Q: The target is an antibiotic biosynthesis monooxygenase, with this sequence: MIFIAVRFDVRPEHSDNWLTLVDDFTRATRNEPGNLFYDWSRSVDDPNKYTLLEAFADAEAGAAHVASEHFKAGMDTLAGAIAKTPEIIHVEVPGQGWSAMAELSPRP

The starting binder is a nanobody: QVQLQESGGGLVQAGGSLRLSCAASGRTYSIYLMGWFRQAPGTEREFVAAIYVIFDAPYYADSVKGRFTISIDKAKNTVYLQMNSLKPEDTAVYYCAADLGSGDPDDWDYWGQGTQVTVSS

Backbone model:
Amino acid sequence: MIFIAVRFDVRPEHSDNWLTLVDDFTRATRNEPGNLFYDWSRSVDDPNKYTLLEAFADAEAGAAHVASEHFKAGMDTLAGAIAKTPEIIHVEVPGQGWSAMAELSPRP
Amino acid sequence: QVQLQESGGGLVQAGGSLRLSCAASGRTYSIYLMGWFRQAPGTEREFVAAIYVIFDAPYYADSVKGRFTISIDKAKNTVYLQMNSLKPEDTAVYYCAADLGSGDPDDWDYWGQGTQVTVSS
Repeated sequence: MIFIAVRFDVRPEHSDNWLTLVDDFTRATRNEPGNLFYDWSRSVDDPNKYTLLEAFADAEAGAAHVASEHFKAGMDTLAGAIAKTPEIIHVEVPGQGWSAMAELSPRP
Repeated sequence: QVQLQESGGGLVQAGGSLRLSCAASGRTYSIYLMGWFRQAPGTEREFVAAIYVIFDAPYYADSVKGRFTISIDKAKNTVYLQMNSLKPEDTAVYYCAADLGSGDPDDWDYWGQGTQVTVSS
């Protein structure tokens, strides 16, 4: 899989409605056959910071994602709402999606 | 550190073709984007073409769509720009660039020295 983490600095006027702004992009990405997950998180330390964790099954899946109409529309939407260019980490790793962390279980 | 070395520039008649190469060396595993920019005398540097390395997914400036093709040979860490149907307006110094995703869209992280392309009428 190709695993990607992106850090966003969102303009303060858009931070509380960020998830609404990206909803169409998020839903369309999650409907791609090659998307394994697409998970937004908001920083507890800075309400203007969001992190995206996403993964694609392979290079062909990633190519379909960046060629899509919802990616183009998403980039236009994000450009109006961010305070600076997002930062990214990307890696190709063995596996498909999340694995259970075997050493930790919830207490009954 | 990443080092970029361009080759393949030269003089060609309008309507002709050239293929540029850019060999990357060093810490190439962290490269997110590779691409080509160009600069003619008295102008600002302009975007030409780029490729998402991990996806093998190219994209182009409107001025070169259908005439230029960017590709990558991952085994050689080398990016190619095939330039067909060349016009005098394509005359420029062509720069290879690499971006690691460390966040300035106007200033990619690493740049080659440039290679001259001259298209005569």

Where do they meet?

A: At a largely hydrophobic site formed by target strands carrying I2, I4, I88 and H90 and a helix carrying G62, A63 and V66. All three of the nanobody's CDR loops reach it. Numbering is sequential along each chain, not an antibody scheme. The structures and binding changes are all computed rather than measured.

Q: What does S102→M do in the binder's CDR3?

A: This design is predicted to bind more tightly and becomes the running best. Serine has no steady partner, whereas methionine lies against target F8, M75 and P86. The longer nonpolar side chain probably reaches a hydrophobic patch that serine leaves unused.

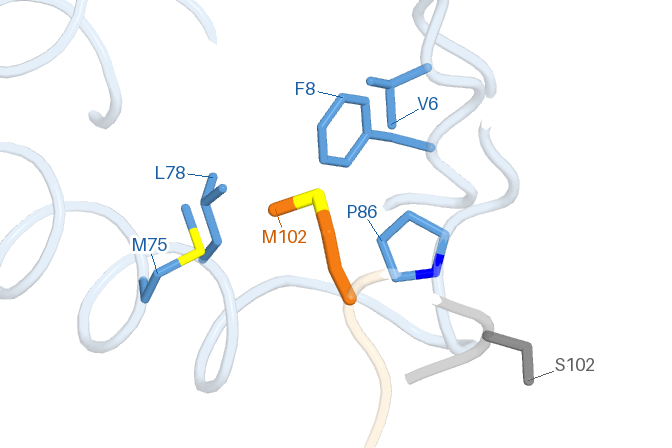
S102→M near target F8, M75 and P86, with the old binder laid onto the new pose, the old side chain gray, the new one orange and target residues blue. Dashes in these pictures mark polar contacts in a single prediction; the text counts only contacts that most of the models share.

Q: Keeping M102, what about G103→Q next door?

A: Predicted affinity falls, so glycine stays. Both residues only graze target T85, so the larger polar side chain appears to add nothing useful.

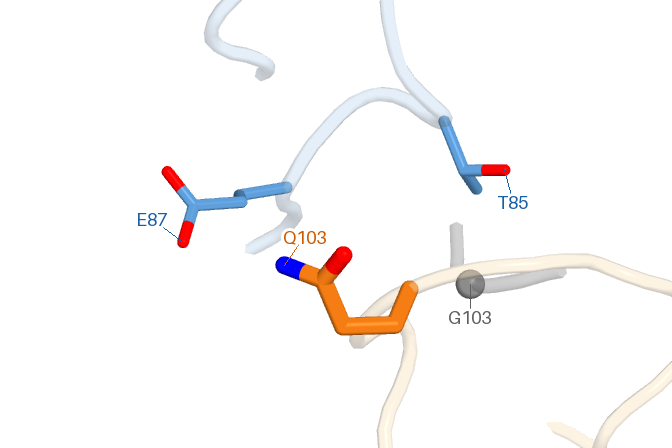
G103→Q near target T85 and E87, with the old binder laid onto the new pose.

Q: And Y52→V in CDR2?

A: It ranks about level with the running best and is not kept. Valine loses tyrosine's contact with target V66, but binder Y59 takes up contact there, which may compensate. A backbone hydrogen bond between binder I31 and target H90 also disappears.

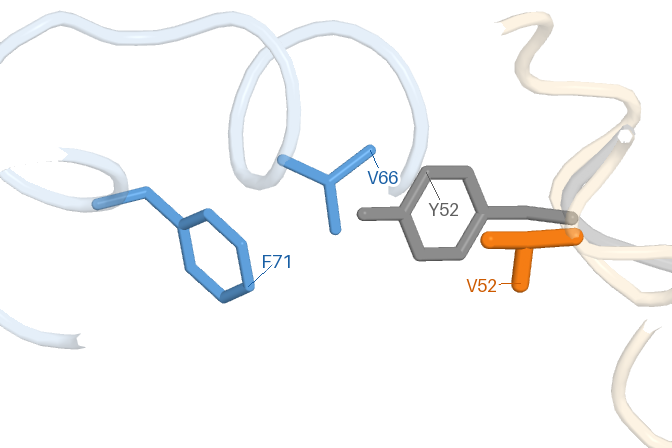
Y52→V beside target V66 and F71.

Q: How does F55→I, also in CDR2, fare?

A: It is expected to be a far weaker binder. Phenylalanine nestles among target I2, I4, F56, G62 and V66, bridging strands and helix. With isoleucine, the nanobody cannot be placed reliably. A smaller, branched side chain may be unable to fill the ring's space.

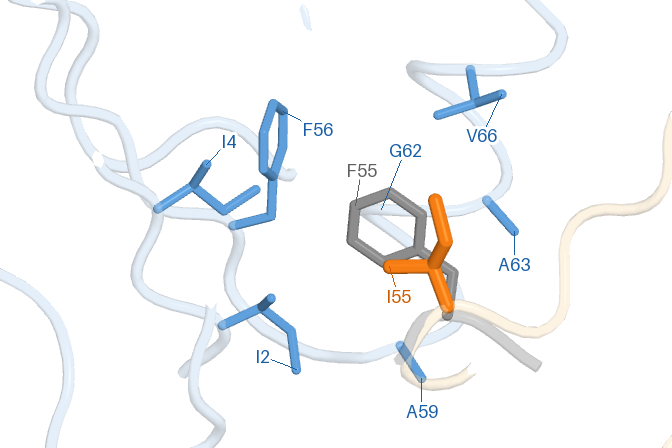
F55→I among target I2, I4, F56, G62 and V66.

Q: What about F55→M?

A: Predicted affinity falls sharply, and F55 stays. No dependable arrangement of the complex emerges to compare with the ring's contacts. Methionine is hydrophobic and flexible, which suggests that this pocket also asks for a particular shape.

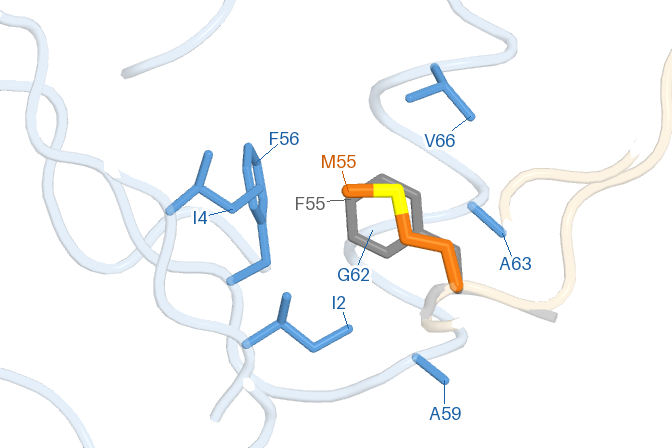
F55→M among target I2, I4, F56, G62 and V66.

Q: In CDR1, what comes of S30→Y?

A: The design ranks lower and is set aside. Serine and tyrosine each just brush target H90, so the contacts do not explain the loss.

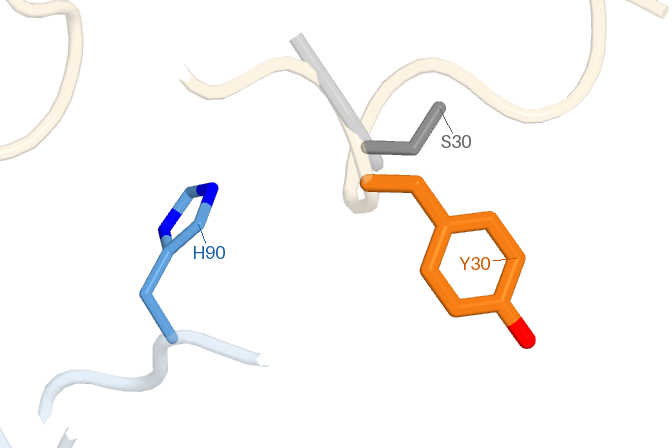
S30→Y beside target H90.

Q: And Y32→M in the same loop?

A: This substitution is expected to reduce affinity, so it is dropped. Tyrosine rests against target I88 and H90, while methionine keeps only I88. A flat ring probably covers the histidine better than a slender chain can.

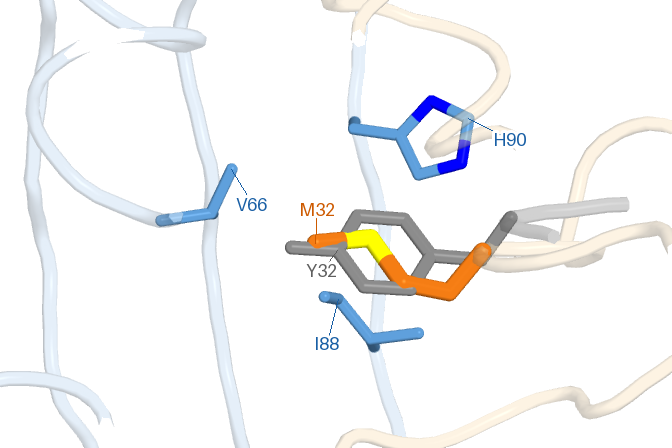
Y32→M near target V66, I88 and H90.

Q: What happens with A57→V in CDR2?

A: The design is predicted to bind much more weakly, and alanine stays. Alanine sits against A63 on the target helix, but the valine design has no trustworthy placement. There may be too little room for a branched side chain, though that is only an inference.

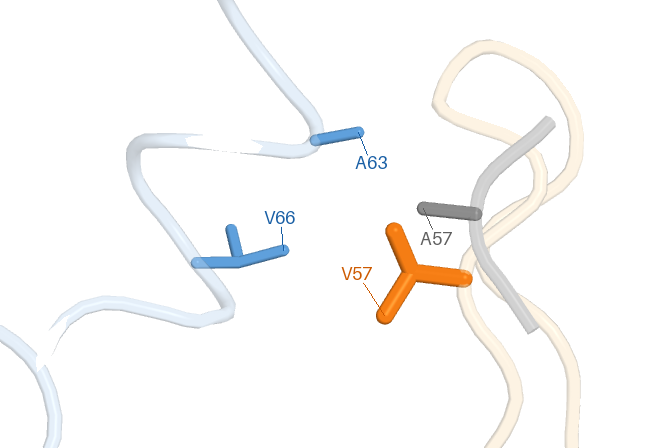
A57→V beside target A63 and V66.

Q: Back in CDR3, how does G103→T do?

A: It ranks lower than the running best. Threonine, like glycine, makes only glancing contact with target T85. Since glutamine also loses ground, the loop may need glycine's backbone freedom, which the contacts alone cannot confirm.

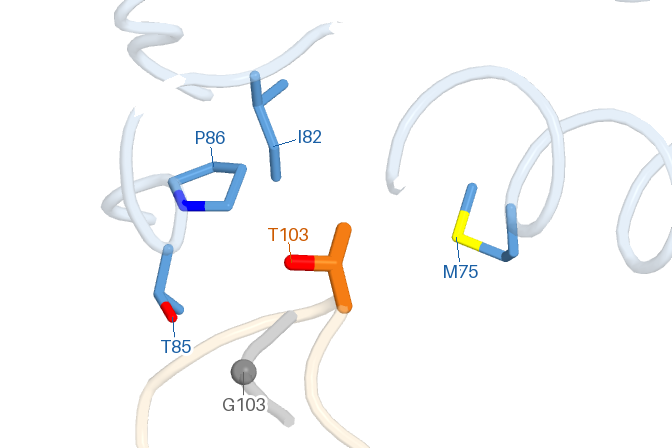
G103→T near target M75, I82, T85 and P86.

Q: What does I31→E do in CDR1?

A: Predicted affinity drops, so isoleucine remains. I31 makes a backbone hydrogen bond with target H90, whereas glutamate only skims that residue. The charged side chain may shift the loop.

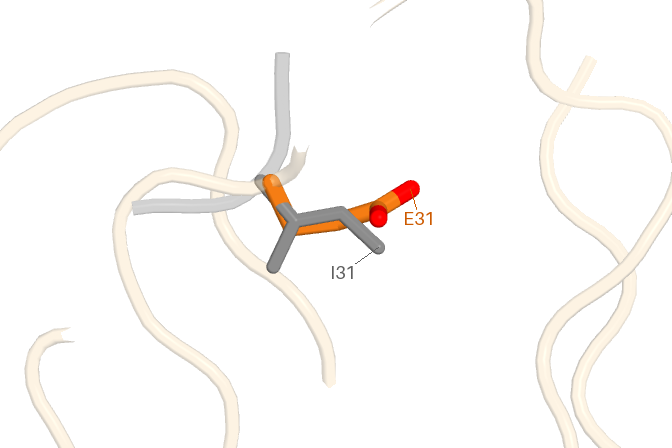
I31→E, with no target residue close enough to be drawn.

Q: And G101→S in CDR3?

A: It is expected to enhance affinity, and joins M102 in the running best. Glycine lightly contacts target I88, and serine extends that light contact to T85 and P86, although binder I31 loses its hydrogen bond to target H90. A small side chain may improve the fit, but such faint contacts are a thin explanation.

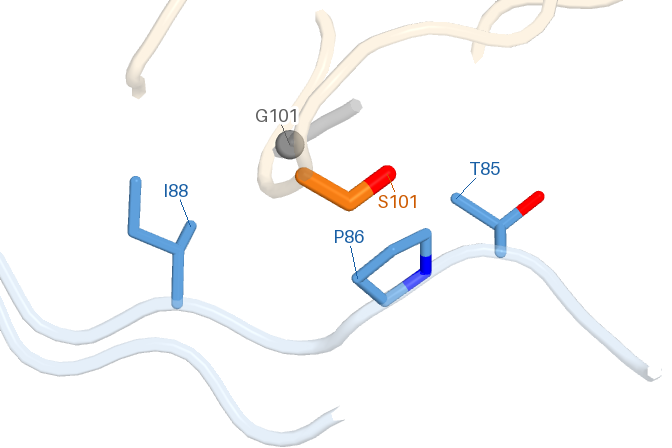
G101→S beside target T85, P86 and I88.

Q: On that background, what about S30→N in CDR1?

A: Predicted affinity is essentially unchanged, so serine stays. Asparagine turns a marginal contact with target H90 into a backbone hydrogen bond, with no evident net benefit.

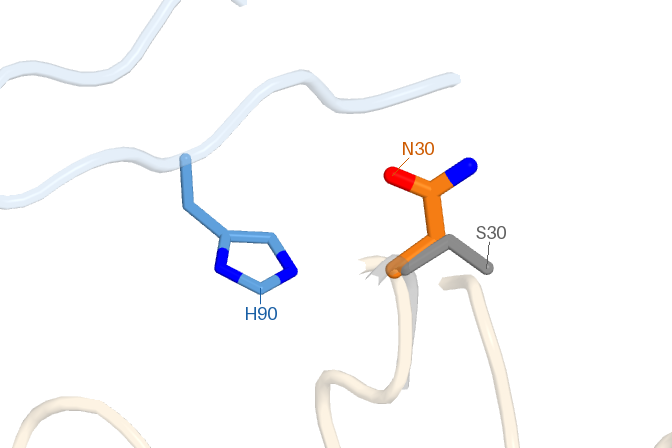
S30→N beside target H90.

Q: How does I54→W in CDR2 turn out?

A: It ranks far lower and is discarded. Isoleucine fits against target I2, H90 and V91, while the tryptophan design yields no reliable binding geometry. The double ring is plausibly too bulky for this spot on the strands.

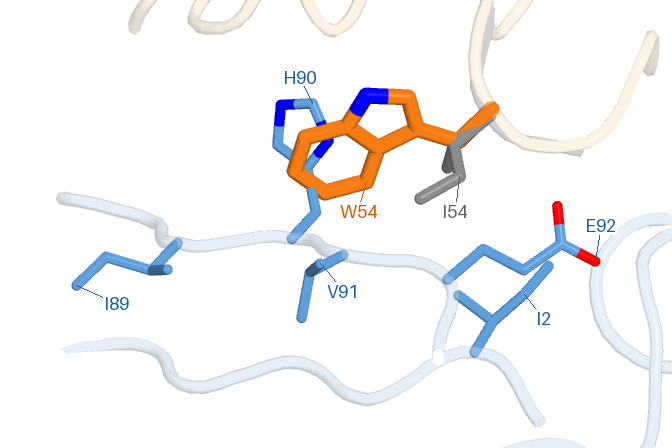
I54→W near target I2, H90 and V91, with the variant laid onto the earlier design's pose.

Q: What about S30→E in CDR1?

A: The design ranks about the same and is not carried forward. Like asparagine, glutamate gives a backbone hydrogen bond with target H90 where serine has only a slight contact. An extra hydrogen bond need not raise predicted affinity, perhaps because it replaces one made with water.

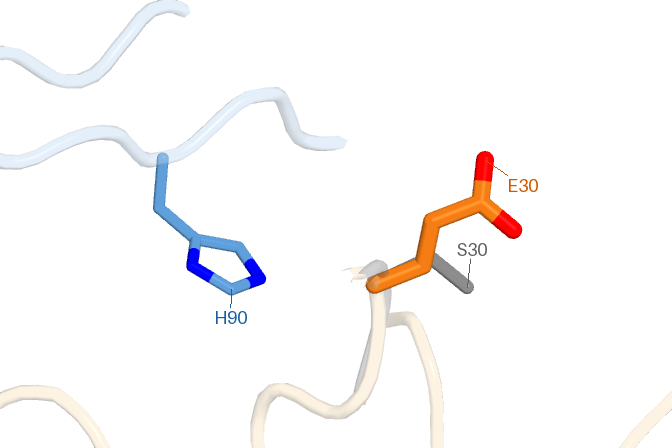
S30→E beside target H90.

Q: And F55→A in CDR2?

A: This substitution is expected to reduce affinity greatly, so F55 is retained. The position of the nanobody becomes uncertain, and a methyl group presumably cannot span target I2, I4, F56, G62 and V66 as the ring does.

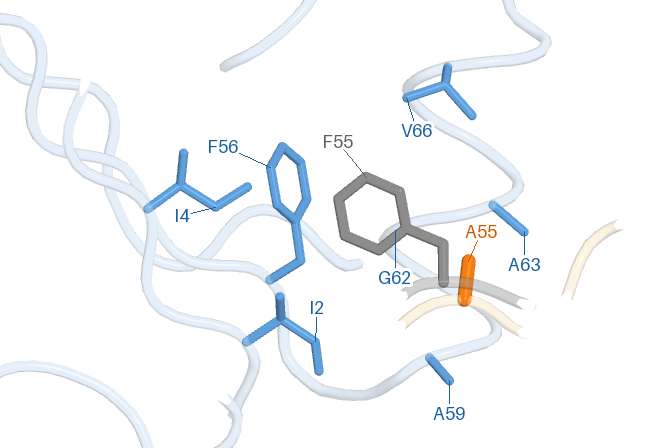
F55→A among target I2, I4, F56, G62 and V66.

Q: What does Y32→W do in CDR1?

A: The design is expected to be a stronger binder and becomes the running best. Tryptophan keeps tyrosine's contacts with target I88 and H90 and also reaches I4, while binder Y52 gains contact with target F71. Taken with the methionine result, this suggests that a broad aromatic surface suits these strands.

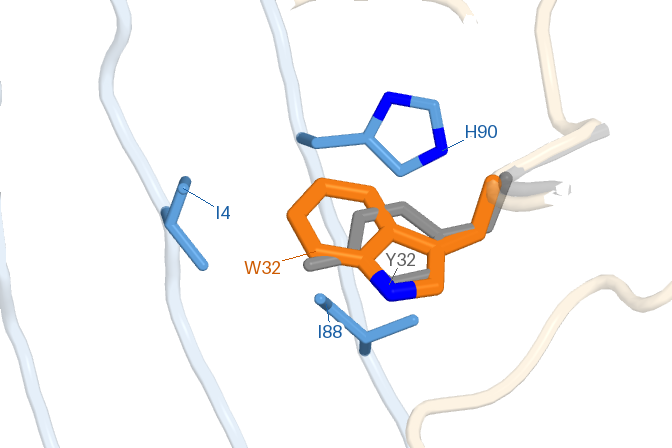
Y32→W beside target I4, I88 and H90.

Q: With W32 in place, what about I31→P?

A: Predicted affinity holds about steady, and isoleucine is kept. Both residues sit at the fringe of target H90, which may be why the exchange matters little.

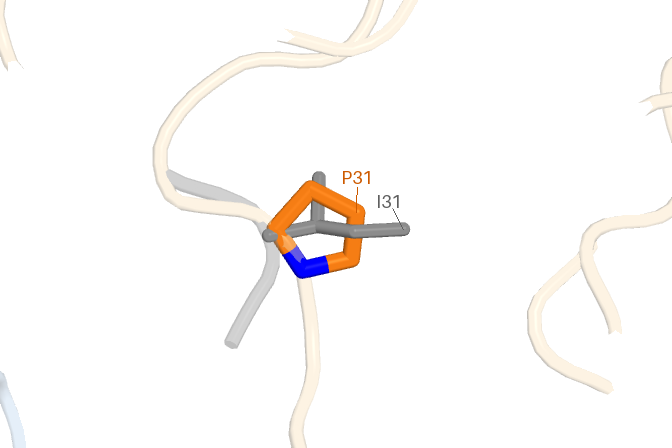
I31→P, with no target residue near enough to be drawn.

Q: Which design is best overall?

A: The one carrying Y32→W/G101→S/S102→M. It is predicted to bind far more tightly than the start, with moderate confidence in its modelled interface. Its sequence is: QVQLQESGGGLVQAGGSLRLSCAASGRTYSIWLMGWFRQAPGTEREFVAAIYVIFDAPYYADSVKGRFTISIDKAKNTVYLQMNSLKPEDTAVYYCAADLSMGDPDDWDYWGQGTQVTVSS

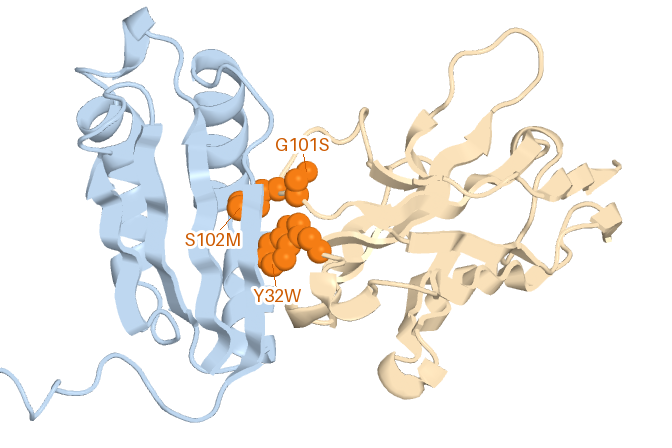
The whole final complex, with the target pale blue, the binder pale orange and the side chains of Y32→W/G101→S/S102→M as orange spheres.

Q: So what does this target want from a binder?

A: The predictions favor hydrophobic side chains sized to each part of the site. In CDR2, that means the ring of F55 between the target's strands and helix, a medium aliphatic I54 against target I2, H90 and V91, and a small A57 against target A63. In CDR1, they favor the broad aromatic W32 over target I4, I88 and H90. In CDR3, they favor a small serine at 101 and a long, flexible M102, which in the final design meets target V6, M75 and I88.

They argue most strongly against replacing the binder's F55 with a smaller nonaromatic residue or adding bulk at 54 or 57. Glutamine or threonine in place of G103, methionine at 32, glutamate at 31 and tyrosine at 30 are also disfavored. Binder position 52 tolerates valine, 31 tolerates proline and 30 tolerates asparagine or glutamate, but none of these brings a predicted gain.